Client: The target is SdhE, the FAD assembly factor from Gammaproteobacteria, which helps load FAD onto succinate dehydrogenase. The binder is an antibody Fv.
Target sequence: MKNLQEKRQRLRWQCRRGMLELDLILQAFFDKNYLTLVPNDQDLFEQLLTYSDQELYSYLIKRQPMTDRAMQALMERISCGG
Starting design, heavy chain then light chain: VH: EVKLVESGGGLVQPGGSLTLSCATSGFSFKDSSMYWVRQTPEKRLEWVAYIFFMLDLTYYSDAVKGRFTISRDNAKNTLFLQMSRLKSEDTAVYYCARLEEYDVLYWGQGTSVTVSS VL: DVVMTQTPLSLPVSLGDQASISCRSSQSFVFSNGETNLHWYLQKPGQSPKLLIYKVSNRASGVPDRFSGSGSGTDFTLKISRVEAEDLGVYFCSQRLPGVSITFGGGTKLEIK

Folding the sequences together gives this model.
Amino acid sequence: MKNLQEKRQRLRWQCRRGMLELDLILQAFFDKNYLTLVPNDQDLFEQLLTYSDQELYSYLIKRQPMTDRAMQALMERISCGG
Amino acid sequence: EVKLVESGGGLVQPGGSLTLSCATSGFSFKDSSMYWVRQTPEKRLEWVAYIFFMLDLTYYSDAVKGRFTISRDNAKNTLFLQMSRLKSEDTAVYYCARLEEYDVLYWGQGTSVTVSS
Amino acid sequence: DVVMTQTPLSLPVSLGDQASISCRSSQSFVFSNGETNLHWYLQKPGQSPKLLIYKVSNRASGVPDRFSGSGSGTDFTLKISRVEAEDLGVYFCSQRLPGVSITFGGGTKLEIK
């Protein structure tokens, strides 16, 4: 229980990127959806958080396409608010 | 060639109402998040309101919450600030500002609002 | 709840002097990437604020290299190595707080003696 709560707190903190638009959509998506995602999508979200702020801005805010179809689908879902 | 031009300022009595406009050009307004920021006569800068372009989300500082409304018309590339129940402490130059990367602001020219009897 | 204090409030200089402006935040805000988004704006007389320095030390496009920014944690400094007449005006530091709030320092007026 403690490790799970620590992981959730860490992931939520990682949603705070220092660009307001990213913070808003990432934190909203995380708070609403993360715990109900299937394990594969939870892993994709954690991988998404390792992207640079510039990459996240390009894919989530500017909606530039990417070649990874599973990650593209997750990013589209985040940009739409969940 | 980005332009932000505020208008609609003026002299108004306490308790009055005023609507500010910000005409924009030179960028994709519909894809931009915007602030209103004001500068008091003492030259202090204070954020007033924010509108997020991706969702129907608007935010207000505590000083104006319940009295001011931020809105936008994407077809006309125009941002608005509807102000009601104005107080003397609302006297300021009001700027619209485009939110950029790293939360840097690109500022308009400002429009002056004076609340005085 | 976060206060940004600039000193001095007024900085009279002669042209060619070095100038130094301090910005202190009552709390430190570091994002998950380890960076601090502390910015400096210059408002020249009769004009709106314009970006001068972003993310502590990065000069905006067209800003001469006589301007430099530094600092970390809660203490930040803007330096002008040789003041020119076009540098006169009011300097503001700024930082976004958690949520949508942006806080600004009280301003430092750079003016001729």
How does this design sit on the target?

Consultant: Counting residues sequentially along each chain, the heavy chain covers a greasy helical stretch of the target, L20, L24 and I25, and reaches I61 and S79. Its Y35, Y50, F52, F53, M54, Y59 and L99 do most of the packing, while S33 hydrogen-bonds to the target's E21. The light chain takes the R16-R17-G18 loop with F31, S32 and N37, and its R96 forms a salt bridge with the target's D23. Everything here, poses and outcomes alike, comes from a structure prediction model rather than from measurement, so real binding may differ.

Client: Take heavy-chain F53W and L55A with light-chain R96I. F53 packs on E21 and I61, L55 only grazes C80 and G81, and R96 packs on L20 and pairs with D23. Would this be a step backward?

Consultant: Yes, a large one: predicted binding is far worse, and the starting design remains the running best. The model finds no placement it trusts, so there are no new contacts to read. Losing the charge that answers D23 may contribute, but three mutations arrive together and none can be blamed alone.

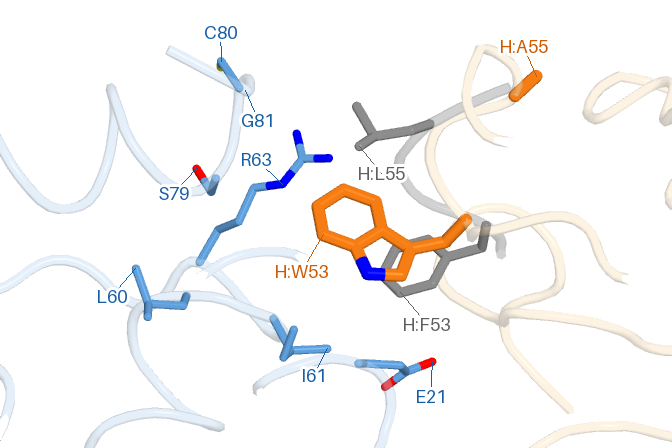
Heavy-chain F53W and L55A, old side chains in gray and new ones in orange, near target residues E21, I61, R63 and C80 in blue. Dashes in these pictures mark polar contacts in a single prediction; the discussion ignores those that don't recur across predictions.

Client: What's the verdict on light-chain S32T? S32 packs on W13 and Q14 and hydrogen-bonds to the backbone of R16, through both its side chain and its own backbone.

Consultant: Neutral: predicted binding is about unchanged, and the running best stays. T32 still packs on W13 and its side chain still bonds to R16's backbone, though the Q14 contact and the backbone-to-backbone bond go. Threonine keeps the hydroxyl, which probably explains the tolerance.

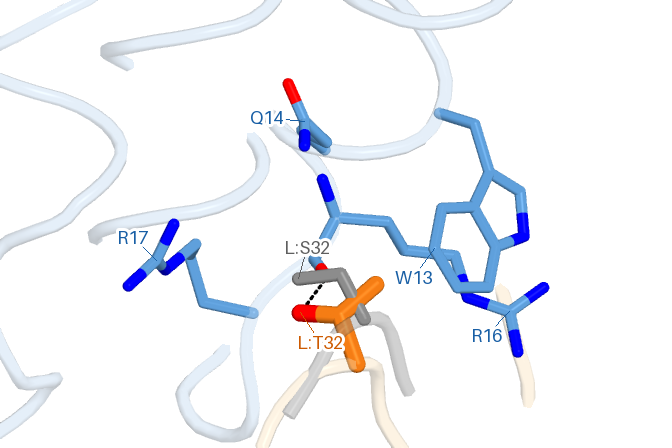
Light-chain S32T beside target residues W13, Q14, R16 and R17.

Client: How would light-chain F29I and S32V together change engagement with the target? F29 just brushes R16, and S32 has the contacts you describe.

Consultant: Engagement is predicted to stay about the same, so the design isn't adopted. I29 has no steady contact, and V32 keeps W13 but loses both hydrogen bonds to R16. The pair suggests that those bonds aren't decisive here, with W13 perhaps offering enough greasy surface to compensate.

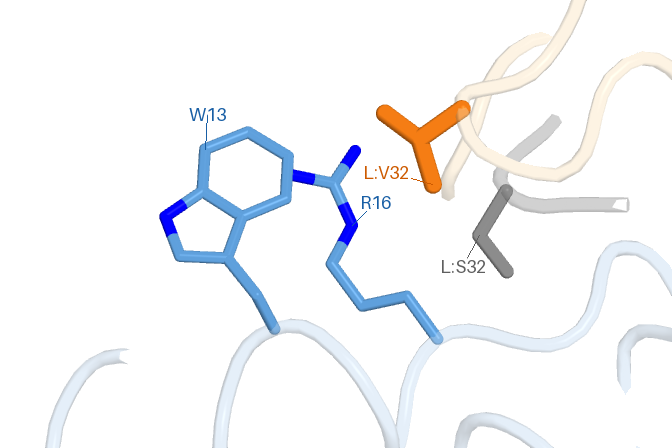
Light-chain S32V with target residues W13 and R16, the old binder laid onto the new pose.

Client: Does the variant with heavy-chain S33E and Y59D lose affinity? S33 packs on and hydrogen-bonds to E21, and Y59 packs on L24.

Consultant: Yes, the predicted loss is large, and the running best is untouched. No trustworthy pose emerges. The likely trouble is charge: E33 would face the target's E21, and D59 would sit against greasy L24. The two aren't separated.

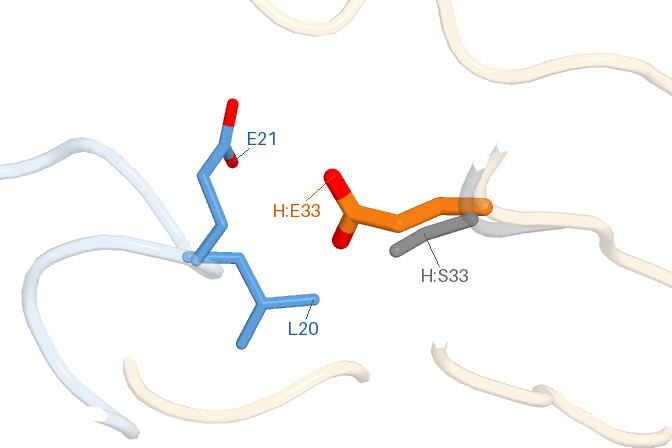
Heavy-chain S33E near target residues L20 and E21.

Client: Would heavy-chain L57W with light-chain F31D be a step backward? L57 has no steady contact, while F31 packs on R16, R17 and G18.

Consultant: No, a big step forward: binding is predicted to be far stronger, and this design becomes the running best. W57 now packs on L24, I25, A28 and G81, while D31 keeps R17 and G18. A broad aromatic ring suits that greasy patch, and an acid suits the arginine loop, but this design alone can't divide the credit.

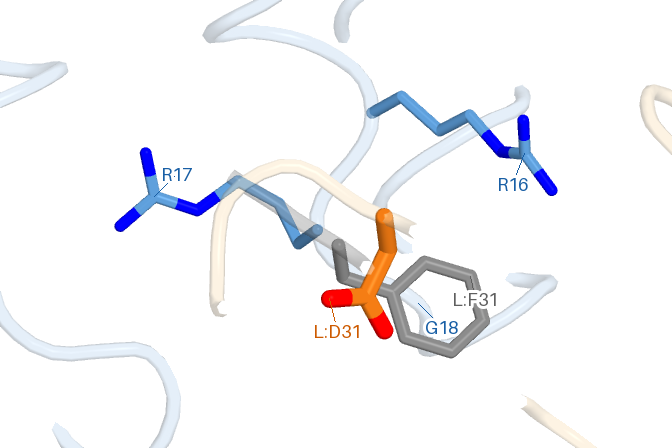
Light-chain F31D at target residues R16, R17 and G18.

Client: What's the verdict on heavy-chain S33G and M54T with light-chain S32G? In the running best, S33 hydrogen-bonds to E21, M54 packs on I61 and S79, and S32 packs on W13 and bonds to R16.

Consultant: Unfavourable, with much weaker predicted binding, so nothing carries forward. G33 keeps only a bond from its own backbone to E21, T54 swaps its packing for a bond to S79's backbone, and G32 scarcely meets W13 or R16. Trimming three side chains probably costs contact surface, though their shares are unknown.

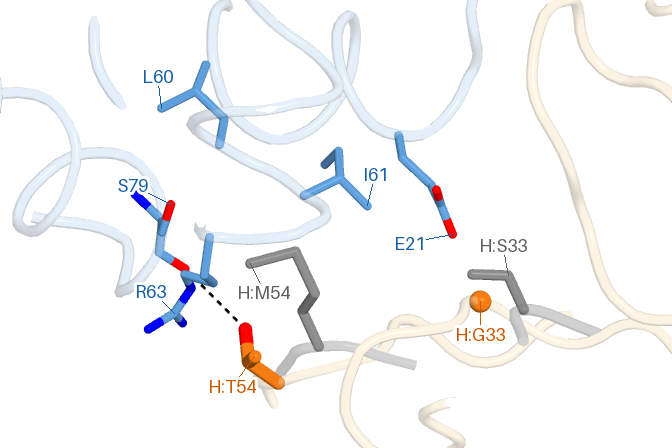
Heavy-chain S33G and M54T near target residues E21, I61, R63 and S79.

Client: How would heavy-chain L99Q change engagement? L99 packs on L20 and E21.

Consultant: It's expected to leave engagement about unchanged, and the running best stays. Q99 still packs on L20 and now hydrogen-bonds to E21, while S33 loses its own bond to E21. Glutamine is polar but uncharged, so it can plausibly serve both neighbours.

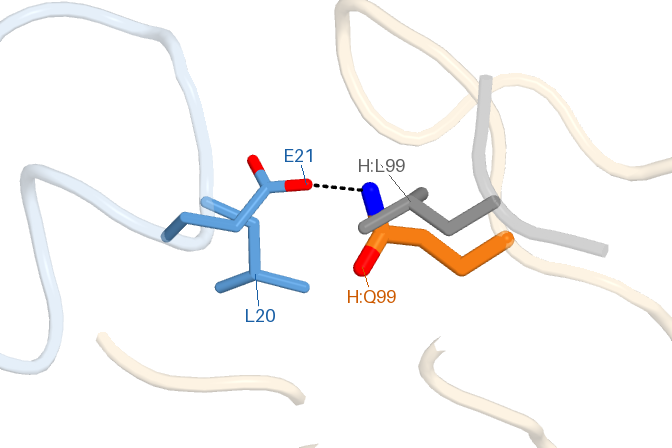
Heavy-chain L99Q with target residues L20 and E21.

Client: Does a variant with heavy-chain Y35F, F53L and L99D lose affinity? Y35 packs on L20, F53 on E21 and I61, and L99 on L20 and E21.

Consultant: Yes, a large loss is predicted, and the design is dropped. The model gives no dependable pose. An aspartate at 99 would bring negative charge towards E21, a plausible problem that glutamine avoids, but Y35F and F53L could matter too.

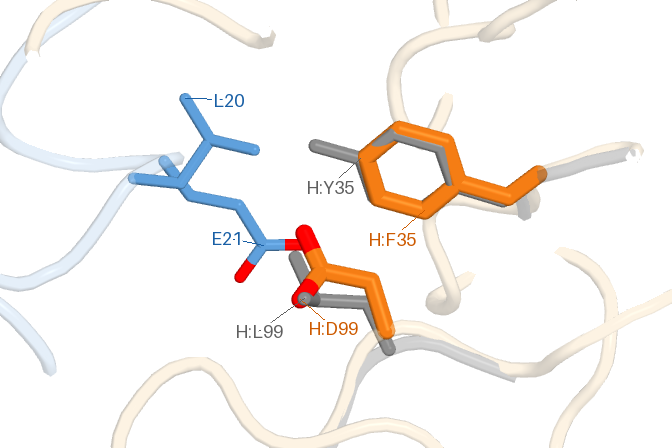
Heavy-chain Y35F and L99D near target residues L20 and E21, the variant laid onto the earlier design's pose.

Client: Would heavy-chain M54L be a step backward? M54 packs on I61 and S79.

Consultant: No, a step forward: predicted binding improves, and this is the new running best. L54 holds I61 and trades S79 for R63, while W57 gives up L24. As a lone mutation, it earns the credit. Leucine is as greasy as methionine but less flexible, which may suit I61.

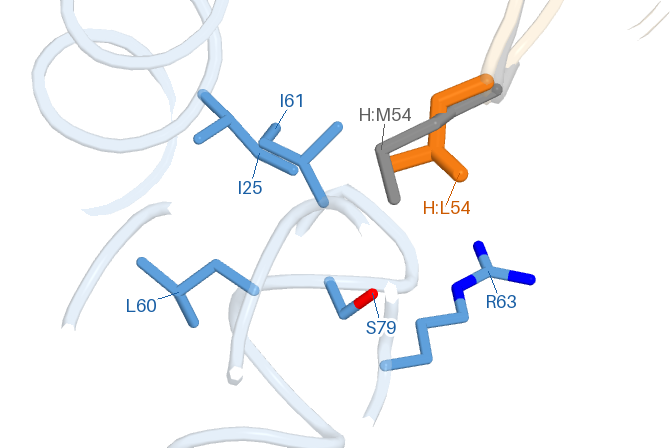
Heavy-chain M54L near target residues I25, I61, R63 and S79.

Client: What's the verdict on heavy-chain K30S and T58I with light-chain F29D? K30 and T58 have no steady contact, and F29 only brushes R16.

Consultant: Neutral: binding is predicted to be about the same, so the running best holds. D29 forms a salt bridge with R16, as opposite charges should, while S30 and I58 still touch nothing. The binder's own R96 now also lies near R16, like charge to like, which may offset some of the benefit.

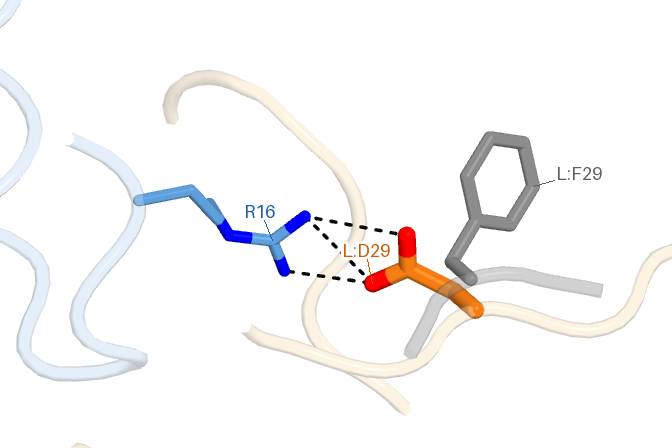
Light-chain F29D beside target residue R16.

Client: How would heavy-chain F52I, L54Y and Y59L together change engagement? F52 packs on E21 and L24, L54 on I61 and R63, and Y59 on L24.

Consultant: They're predicted to weaken it severely, and the running best stays. Again no reliable pose appears. Two aromatic rings facing L24 are lost, and a bulkier, more polar tyrosine replaces L54; any of these could hurt, and the design doesn't say which does.

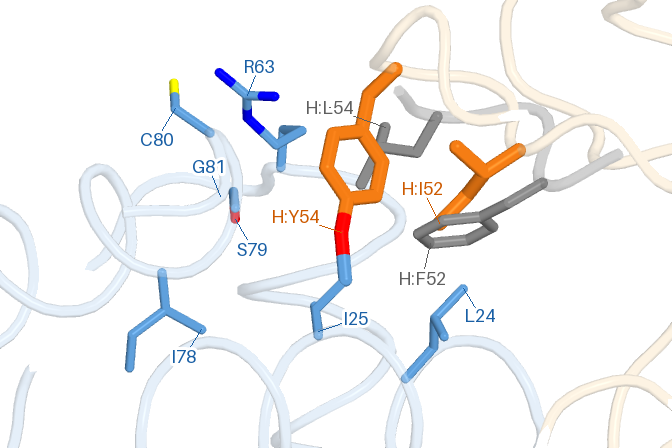
Heavy-chain F52I and L54Y near target residues L24, I25, R63 and C80.

Client: Does the heavy-chain W57L variant lose affinity? W57 packs on A28 and G81 in the running best.

Consultant: Yes, a plain loss is predicted, so W57 stays. L57 makes no steady contact, and L54 shifts from I61 to I25 and C80. Because this mutation stands alone, it shows that the tryptophan matters, probably because leucine is too small to cover the same surface.

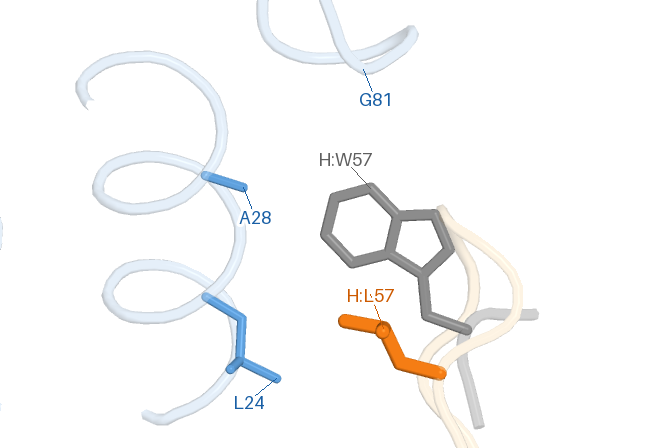
Heavy-chain W57L at target residues L24, A28 and G81.

Client: Would heavy-chain W57S with D103S be a step backward? W57 has those same contacts, and D103 packs on M19 and L20 and bonds to L20's backbone.

Consultant: Yes, binding is predicted to worsen greatly, and the design is set aside. S57 touches nothing steadily, while S103 keeps the bond to L20's backbone but not the packing. Serine is small and polar, a poor stand-in for tryptophan on a greasy patch; how much D103S adds is unclear.

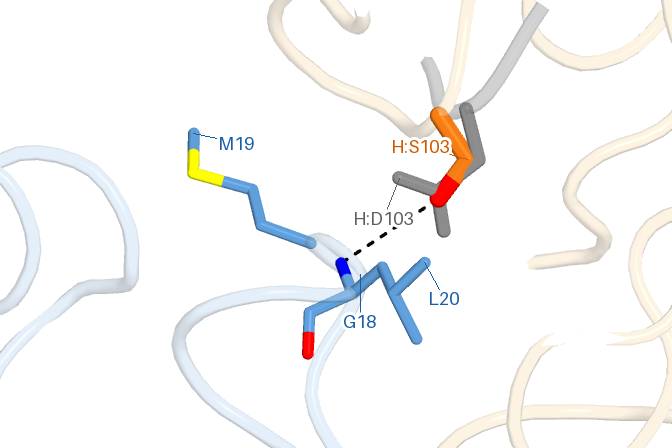
Heavy-chain D103S near target residues G18, M19 and L20.

Client: What's the verdict on heavy-chain Y59A and L99N with light-chain V30Y? Y59 packs on L24, L99 on L20 and E21, and V30 lightly touches W13 and R16.

Consultant: Unfavourable, with far weaker predicted binding, and the running best is kept. A59 loses L24, N99 bonds to E21 but no longer packs on L20, and Y30 adds nothing firm. Lost greasy contact is the likely theme, without a single culprit.

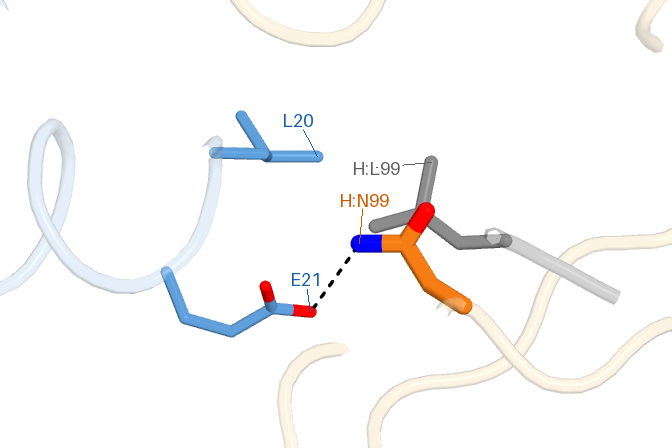
Heavy-chain L99N with target residues L20 and E21.

Client: How would heavy-chain Y50I with light-chain R96G change engagement? Y50 packs on L20 and L24, and R96 packs on L20 and pairs with D23.

Consultant: Engagement is predicted to weaken greatly, so neither mutation is kept. I50 barely reaches L20, and G96 reaches nothing. Glycine has no charge to offer D23, and isoleucine has no ring, but the two losses can't be weighed separately.

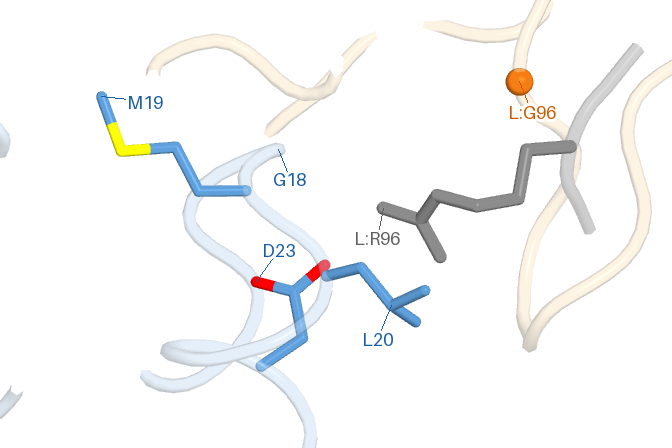
Light-chain R96G near target residues M19, L20 and D23.

Client: Does heavy-chain T58I alone lose affinity? T58 has no steady contact.

Consultant: No, affinity is predicted to hold about level, and the running best is unchanged. I58 doesn't touch the target either, although W57 regains L24. A side chain away from the interface plausibly has little direct effect.

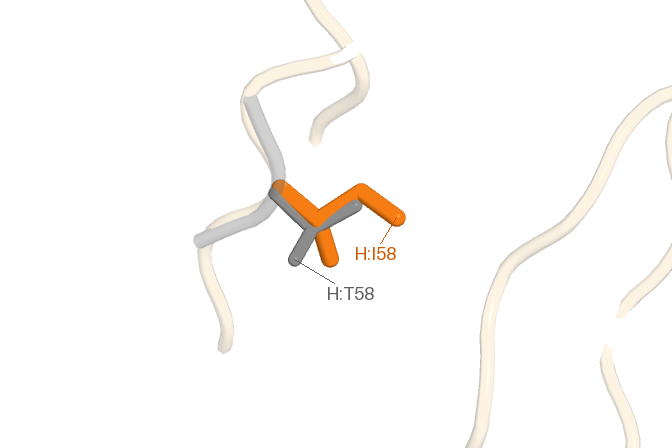
Heavy-chain T58I, with no target residue close enough to be drawn.

Client: Would heavy-chain K30S and D56G with light-chain F29D be a step backward? K30 and D56 have no steady contact, and F29 brushes R16.

Consultant: No, a step forward: binding is predicted to improve, and this becomes the running best. D29 pairs with R16, W57 regains L24 and L55 gains I25, while S30 and G56 touch nothing. The contacts don't fully explain the gain, since K30S and F29D also appear in the neutral design with T58I, salt bridge included. D56G may help, but it's never tested alone.

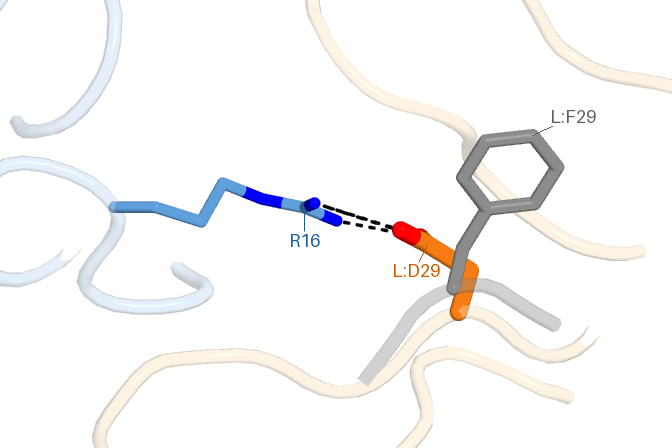
Light-chain F29D beside target residue R16.

Client: Which design is the overall best, and what does this target want from a binder?

Consultant: The last one is, with predicted binding far better than the start. It carries heavy-chain K30S, M54L, D56G and L57W, and light-chain F29D and F31D.
Final design, heavy chain then light chain: VH: EVKLVESGGGLVQPGGSLTLSCATSGFSFSDSSMYWVRQTPEKRLEWVAYIFFLLGWTYYSDAVKGRFTISRDNAKNTLFLQMSRLKSEDTAVYYCARLEEYDVLYWGQGTSVTVSS VL: DVVMTQTPLSLPVSLGDQASISCRSSQSDVDSNGETNLHWYLQKPGQSPKLLIYKVSNRASGVPDRFSGSGSGTDFTLKISRVEAEDLGVYFCSQRLPGVSITFGGGTKLEIK

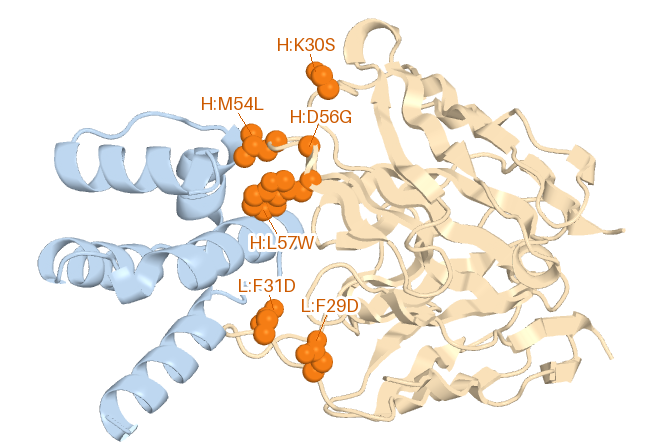
The whole final complex, target in pale blue and binder in pale orange, with side chains that differ from the start as orange spheres.

Consultant: The predictions favor a greasy, largely aromatic heavy-chain surface against L20, L24, I25, A28 and I61. The clearest lessons are W57, where leucine alone costs binding, and L54, which alone improves on methionine. Y35, Y50, F52, F53 and Y59 look worth keeping, but their replacements fail only in company. Position 99 accepts leucine or glutamine; aspartate and asparagine appear only in failing groups.

Near E21, a small polar S33 seems suitable, and added negative charge looks risky. R96 answers D23, and both designs that remove it fail, though never on that change alone. Around R16 and R17, acids at light-chain 29 and 31 make chemical sense, but their separate value is unproven. S32 tolerates threonine, and valine in a pair; glycine is seen only in a failing trio. So the predictions favor filling the greasy patch, matching the charges around it, and avoiding several interface changes at once.